# Side-chain recognition between a minibinder and a MarR family regulator

The target is the MarR family transcriptional regulator for hemolysin from Gammaproteobacteria.

Target sequence: MNANHQVLGSLIAQVSRQWRQTLDKKLQPFGLTQATWLPLWYMARASEPLRQKDLAKLLAVDGSALVRILDTLEKQQLITRQEGQDRRVKTLHLTDQGQAISEQVNRVGNEVRQQVLGPIDDKDLDTTLAVLQGLLVSLGALEQEPKS

Starting binder sequence: SSAIDVVVFFLPQLPPKSLERQTKSILDTIKKLKNSGEVLKEFKRALEKKKSNKNGRIILEIFKKFMAEQ

Structure prediction before any mutation:
Amino acid sequence: MNANHQVLGSLIAQVSRQWRQTLDKKLQPFGLTQATWLPLWYMARASEPLRQKDLAKLLAVDGSALVRILDTLEKQQLITRQEGQDRRVKTLHLTDQGQAISEQVNRVGNEVRQQVLGPIDDKDLDTTLAVLQGLLVSLGALEQEPKS
Amino acid sequence: SSAIDVVVFFLPQLPPKSLERQTKSILDTIKKLKNSGEVLKEFKRALEKKKSNKNGRIILEIFKKFMAEQ
């Protein structure tokens, strides 16, 4: 293993942490916390309504933590939950207010992306995207392997 | 797997001009894995859930073409 590669996992974790902290600070004046803005952002980006289990995966939280997040968002009238054909499967939908907040989150997110990514060559960003997706694939493969 | 579902959540959100390069890069990585068959099956299953999305359909066609070339 190349010695330069030994720190990749730690650096990825630091980038993720610092990025979310930056967004939190910029969104705080609007009364938004990560518990609020991140779920709304994922719901707005989805091409189809997300199931609760799908959102839990994206947020990397367990089912009980997700239920508390959704209860808070529903009490704030930012989302609704609707039953699908299976009565135990609920899909998540943004209200008009939830949609407006998600658009604000997206505008702030675009500002941060331009500031953070702008100095970096597009070729390097495209390669980084491919590498990060490859890392997720490799991690997914490990989840399926039996332990020896 | 959660990680594969995350990849498939973001991949269709890329610009159409990026889909071929990025999808092929993912598939090249999968091919090198010890359990590539199982991962390919999971990747395909997750992509099939994105058929309502235009880019999702494009990615699935890239997947099928890649598999035919193997």
């Amino acid at each position: 293993m190349n010695a330069n590669h030994q720190v990749l996992g730690s650096l990825i974790a630091q980038v993720s942490r610092q990025w979310r902290q930056t967004l939190d600070k910029k969104l705080q004046p609007f009364g938004l916390t990560q518990a609020t803005w991140l779920p709304l952002w994922y719901m707005a980006r989805a091409s189809e309504p997300l199931r609760q289990k799908d959102l839990a995966k994206l947020l990397a939280v367990d089912g009980s933590a997700l239920v508390r997040i959704l209860d808070t968002l529903e009490k704030q009238q930012l989302i609704t939950r609707q039953e699908g054909q299976d009565r135990r499967v609920k899909t998540l939908h943004l209200t008009d207010q939830g949609q407006a907040i998600s658009e604000q989150v997206n505008r702030v997110g675009n500002e941060v992306r331009q500031q953070v990514l702008g100095p970096i060559d597009d070729k390097d960003l495209d390669t980084t995207l491919a590498v990060l997706q490859g890392l997720l694939v490799s991690l997914g493969a490990l989840e399926q392997e039996p332990k020896s | 797997s959660s990680a594969i579902d995350v990849v498939v959540f973001f991949l269709p959100q890329l610009p159409p001009k990026s889909l071929e390069r990025q999808t092929k890069s993912i598939l090249d990585t999968i091919k090198k894995l010890k359990n590539s068959g199982e991962v390919l099956k999971e990747f395909k299953r997750a992509l099939e859930k994105k058929k309502s999305n235009k880019n999702g359909r494009i990615i699935l066609e890239i997947f099928k073409k890649f598999m035919a070339e193997q």

All structures and binding outcomes described here come from computation, and none is a measurement.

## 1. V39Y

With V39Y, predicted binding is reduced relative to the starting design. In binder helix 3, the tyrosine rests on target A141 just as the valine does, adding no new partner. Meanwhile, binder S1, A3 and I4 lose their packing against target E143, L136 and V137, respectively. The larger ring may be accommodated at the expense of the binder's N-terminus. The starting sequence remains the working design.

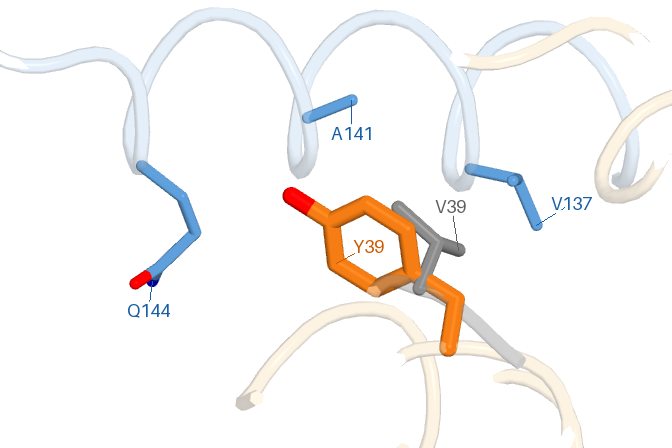
V39Y beside target V137, A141 and Q144, with the old side chain gray, the new one orange and target residues blue. The close-ups each come from a single predicted structure, whose polar contacts are dashed; some don't hold up in repeat predictions, and the text doesn't count them.

## 2. L14K/K34L

The L14K/K34L design ranks far worse, and the model cannot place it reliably on the target. Both positions lie in binder loops. In the working design, L14 lies against target L129, while K34 only grazes target E145. Putting a charge into a leucine pair is a plausible cause, although the two edits are not tested apart. Neither is kept.

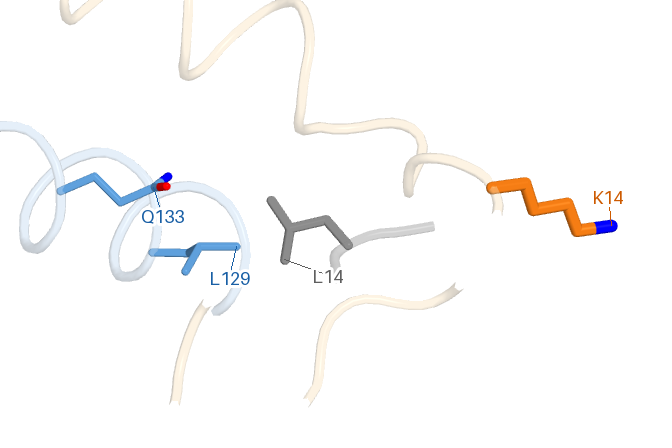
L14K near target L129 and Q133, with the variant laid onto the working design's pose.

## 3. A3Y/I26V

Predicted affinity falls with A3Y/I26V. Binder A3, in helix 1, sits on target L136, whereas the tyrosine meets target G140 instead. In helix 2, the shorter V26 preserves the contact with target Q133. Binder T29 gains packing on target V137, but binder S1, I4 and D5 lose theirs on target E143, V137 and K57. These losses cluster around position 3, suggesting that the ring unsettles the start of helix 1, though I26V may contribute. The working design is unchanged.

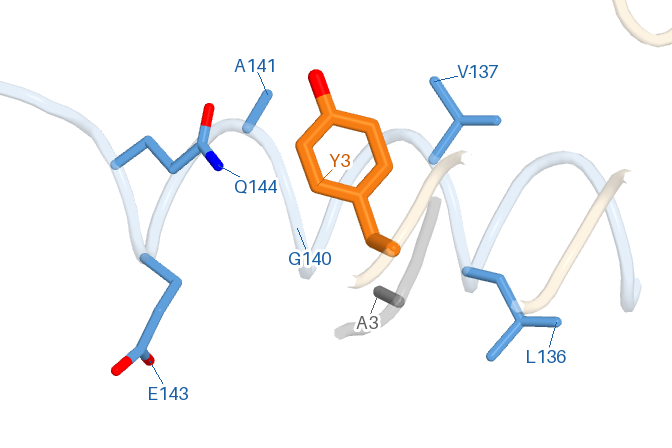
A3Y among target L136, V137, G140, A141, E143 and Q144.

## 4. L11T/Q13D

L11T/Q13D is computed to be strongly unfavorable and yields no dependable pose. Both edits fall in binder helix 1, where L11 has only slight contact with target Q133, and Q13 both hydrogen-bonds to and lies against target R45. Aspartate might seem a natural partner for arginine, but it is shorter than glutamine and, like threonine, a poorer helix former. Lost reach or a weakened helix could be responsible. The pair is discarded.

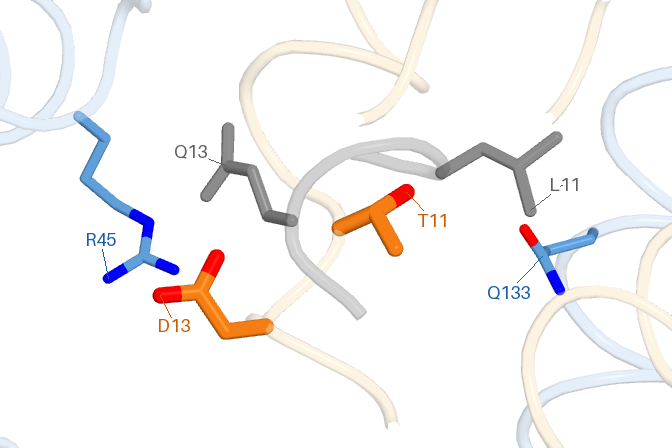
L11T/Q13D with target R45 and Q133, the variant superimposed on the working design's pose.

## 5. Q22Y/V39P

For Q22Y/V39P, predicted binding is greatly reduced, with no trustworthy placement of the binder. Q22, in binder helix 2, normally hydrogen-bonds to target Q133 and to the backbone of target D126 and A130, while packing against L129 and A130. Tyrosine is unlikely to reproduce that amide network. Proline, replacing the valine that touches target A141, could also distort binder helix 3. Either edit might suffice, and both are dropped.

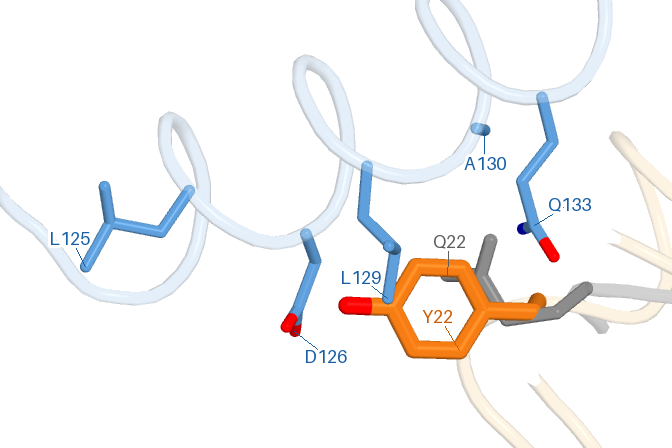
Q22Y near target D126, L129, A130 and Q133, with the variant overlaid on the working design's pose.

## 6. I4Y

With I4Y, predicted affinity rises. Near the start of binder helix 1, isoleucine packs only against target V137. Tyrosine retains that contact, extends across target G140 and Q144, and hydrogen-bonds to Q144 and to the backbone of G140 and A141. Glycine leaves the target's helix backbone exposed, which probably suits a flat ring carrying a polar tip.

There are costs: binder R21 and L33 stop packing on target D126 and A141, binder E42 loses its hydrogen bond to target Q144, and binder K49 approaches the like-charged target K57. The new contacts appear to outweigh them, and I4Y enters the working design.

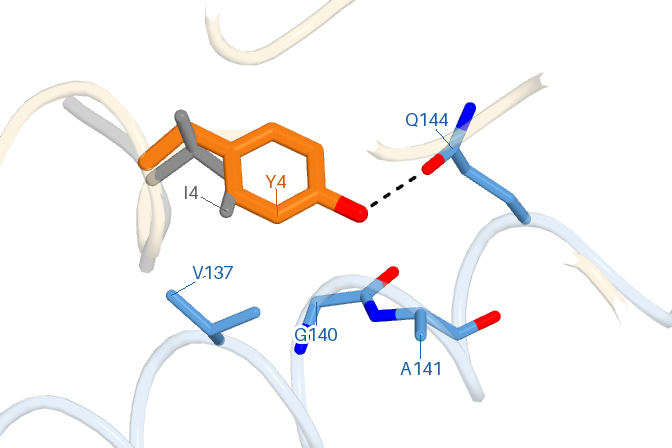
I4Y alongside target V137, G140, A141 and Q144.

## 7. F9M/F10Y

F9M/F10Y ranks far worse than the working design. In binder helix 1, F9 spans target Y42, R45, A46 and L58, and F10 lies against target W41 and Y42. Methionine retains only L58, while Y10 scarcely reaches its two aromatic partners. Binder K49 moves away from target K57, but easing that repulsion evidently does not compensate. Packing thins at both edited positions, so either may account for the loss. Both phenylalanines stay.

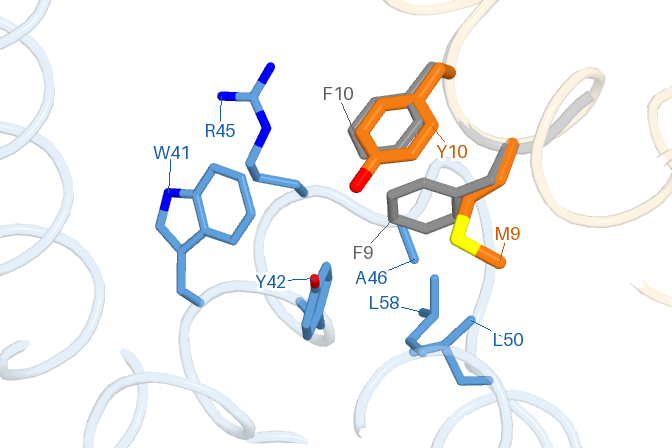
F9M/F10Y facing target W41, Y42, R45, A46 and L58.

## 8. F9Y/F10R

Predicted affinity falls steeply with F9Y/F10R, and the binder's position becomes uncertain. Tyrosine preserves the ring at binder position 9 but adds a hydroxyl that may not fit among target Y42, R45, A46 and L58. Arginine at position 10 replaces the ring against target W41 and Y42 with a positive charge, not far from target R45. Their separate effects are unknown, and neither is carried forward.

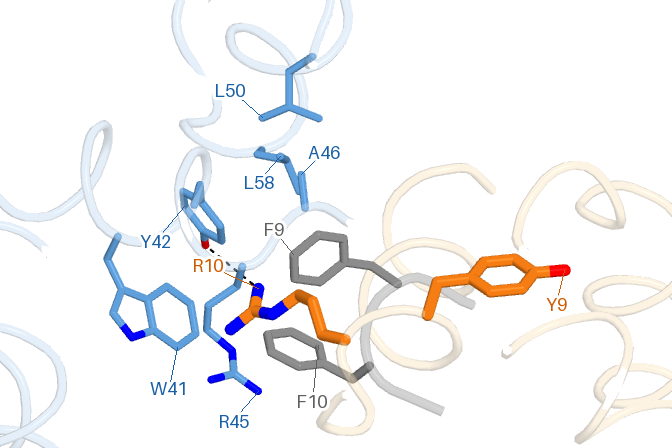
F9Y/F10R with target W41, Y42, R45, A46 and L58.

## 9. V39Y

V39Y, now made in the presence of binder Y4, is again computed to be unfavorable. Locally it looks productive: where valine only packs on target A141, tyrosine also touches target Q144 and hydrogen-bonds to the A141 backbone. Binder R21 regains packing on target D126, and binder E42 its hydrogen bond to Q144.

However, binder Y4 loses its packing on target G140 and its backbone hydrogen bonds to G140 and A141. The two tyrosines seem to compete for one patch. In both backgrounds, a ring at position 39 costs contacts at position 4. Valine is retained.

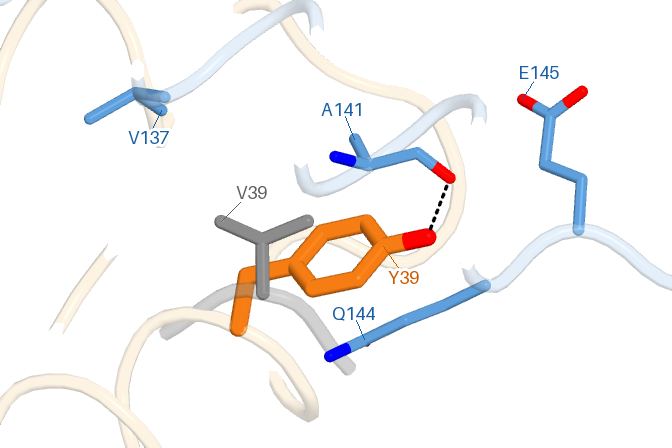
V39Y next to target V137, A141, Q144 and E145.

## 10. V6L/Q13K

The V6L/Q13K design ranks much worse. In binder helix 1, V6 merely brushes target K57, L58 and L136, and leucine makes fuller contact with the latter two. K13 still lies against target R45, but hydrogen-bonds to its backbone and brings a positive charge close to the arginine. That repulsion may outweigh both the added packing and the separation of binder K49 from target K57, although crowding by L6 cannot be excluded. The working design stands.

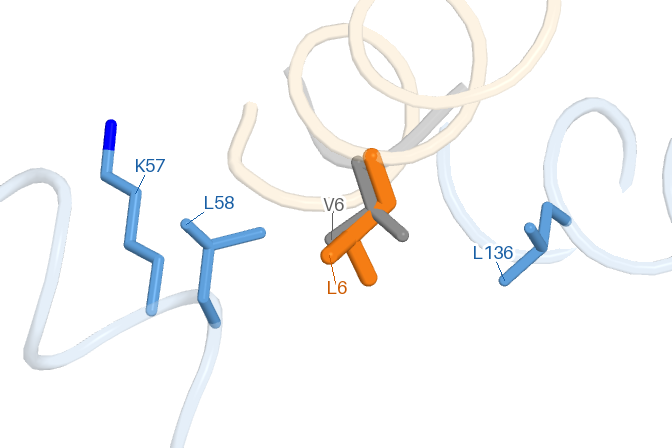
V6L beside target K57, L58 and L136.

## 11. F9L

F9L alone greatly reduces predicted binding. Like methionine before it, leucine at this helix 1 position keeps target L58 but gives up target Y42, R45 and A46. Because nothing else is edited, the result shows that hydrophobic character is insufficient here in the model. The broad phenyl ring probably matters because it bridges these target residues. F9 stays.

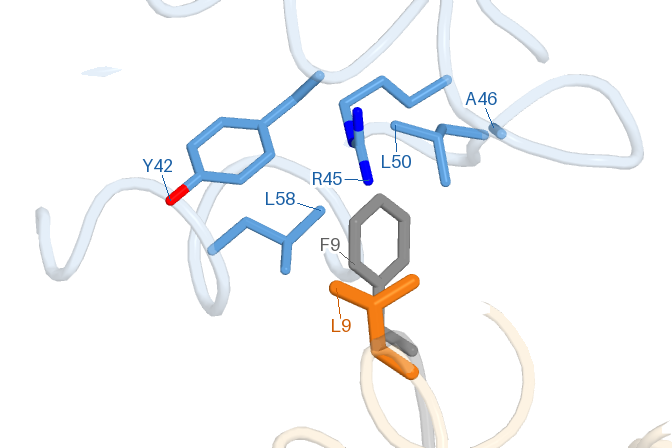
F9L among target Y42, R45, A46, L50 and L58.

## 12. I30E/E38D

I30E/E38D is computed to be highly unfavorable, and no reliable complex emerges. In the working design, I30 of binder helix 2 rests on target V137, while E38 of helix 3 hardly contacts target Q144. Placing a carboxylate against valine seems the likelier problem, since it would shed water without gaining a polar partner. The shorter acid at position 38 could contribute too. Both edits are set aside.

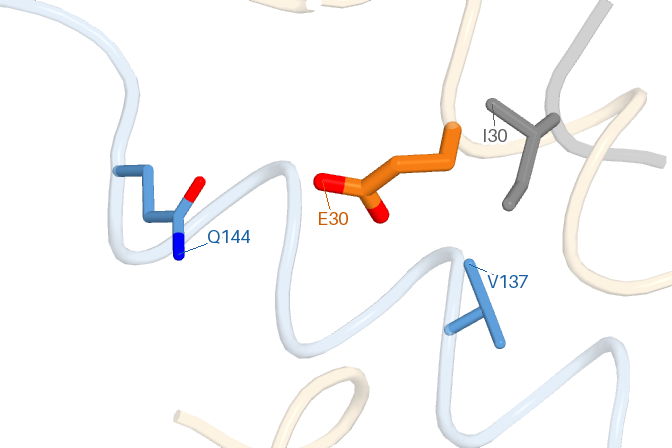
I30E with target V137 and Q144.

## 13. S2D/Y4S

With S2D/Y4S, predicted affinity drops sharply. At the start of binder helix 1, D2 touches target K57 as serine does, without forming a salt bridge. S4 loses all the tyrosine's contacts with target V137, G140, A141 and Q144, and only skims target Q133.

The pose also shifts. Binder S1, V7 and L14 let go of target E143, L136 and L129, while binder V7, Q13 and T29 make new contacts with target Q133, the R45 backbone and D126. This is consistent with Y4 holding the binder in register, though S2D is not tested alone. The working design keeps S2 and Y4.

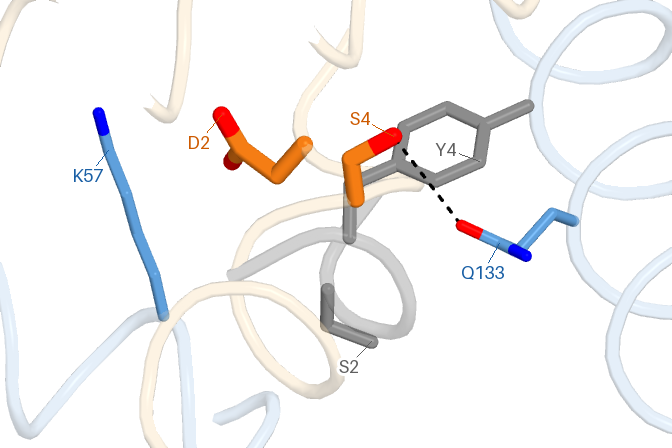
S2D/Y4S with target K57 and Q133, the old binder laid onto the new pose.

## 14. I30F/N35R

Predicted binding is much reduced by I30F/N35R. In binder helix 2, phenylalanine adds target Q133 and G134 to the isoleucine's contact with V137. In the following loop, arginine forfeits the N35 hydrogen bond to the backbone of target A141 and finds no lasting partner.

Binder V7, T29 and L33 gain packing on target Q133, A130 and G134, but binder Y4 loses its hold on target G140, and binder S1 its hydrogen bond to target E143. The extra bulk, the missing loop bond or both may displace these contacts. Neither edit is adopted.

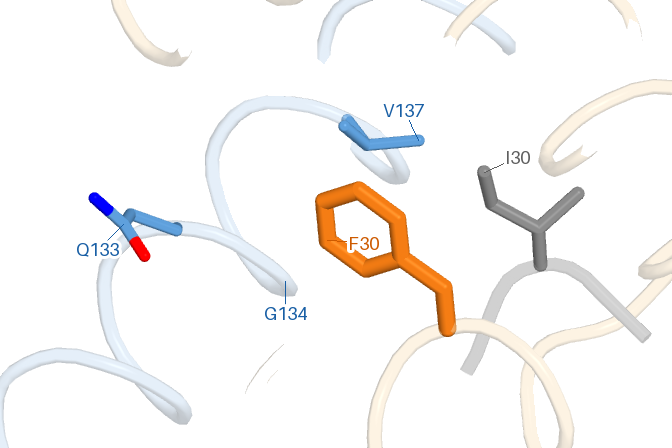
I30F against target Q133, G134 and V137.

## 15. V7F

V7F ranks far worse, leaving the model without a credible binding pose. The valine, in binder helix 1, fits against target L136. Phenylalanine is also hydrophobic but considerably larger, so the likely explanation is that the ring finds no room between the helices. V7 is retained.

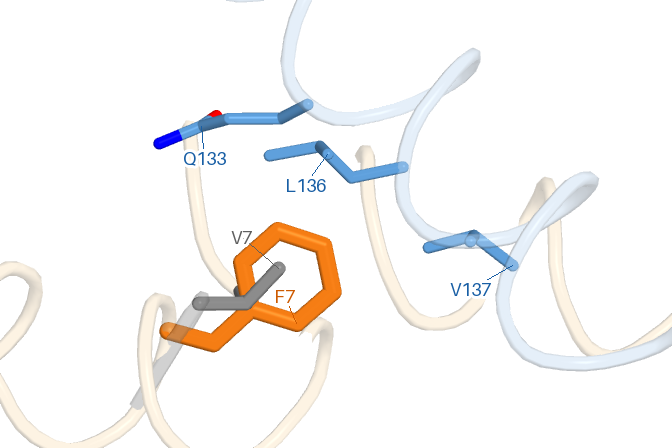
V7F near target Q133, L136 and V137.

## 16. S18K/K64D

Predicted binding is improved by S18K/K64D. In binder helix 2, S18 has no persistent target contact, whereas the longer lysine lies against target D126 and forms a salt bridge with it. Position 64, in binder helix 4, makes no lasting contact as either lysine or aspartate. The salt bridge is the most evident explanation, but an indirect effect of K64D remains possible. Both edits join the working design.

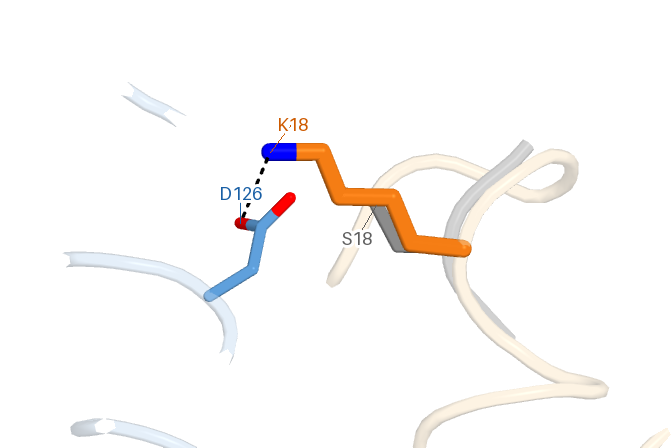
S18K beside target D126.

## What the predictions favor at this target

The best design overall is I4Y/S18K/K64D, which ranks better than the start and has a confidently modelled interface.

Final binder sequence: SSAYDVVVFFLPQLPPKKLERQTKSILDTIKKLKNSGEVLKEFKRALEKKKSNKNGRIILEIFDKFMAEQ

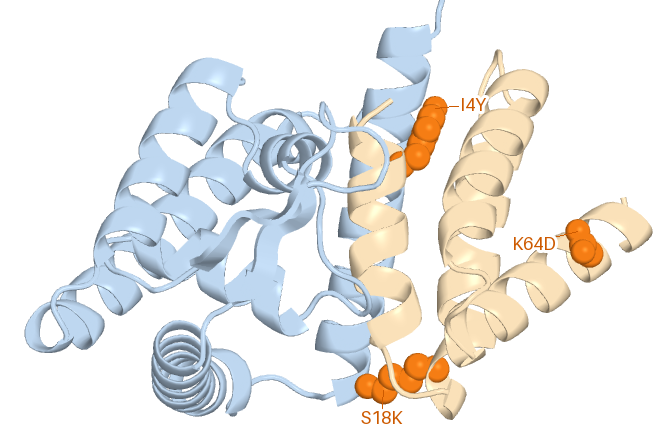
The final complex, with the target pale blue, the binder pale orange and side chains that differ from the start shown as orange spheres.

The predictions favor aromatic side chains at two sites along binder helix 1. Y4 covers target V137, G140 and Q144 and hydrogen-bonds to the exposed backbone. F9 bridges target Y42, R45, A46 and L58, with F10 beside it on target W41 and Y42. Between these sites, a compact V7 suits target L136. Single edits support the choices at positions 4, 7 and 9, and favor valine over tyrosine at binder position 39, against target A141.

Paired edits give less certain support for hydrophobic L14 and I30 on target L129 and V137, and for neutral amides at binder Q13, Q22 and N35, which hydrogen-bond to target R45 and to the backbone of D126, A130 and A141. Complementary charges complete the modelled interface, with binder K18 opposite target D126 and binder D5 opposite target K57.

The changes to avoid are an aliphatic replacement for F9, a large ring at binder position 7 or 39 and, more tentatively, charges on the hydrophobic contacts or a lysine facing target R45. Added contacts are not enough to improve predicted binding when they come at the expense of those made by binder helix 1.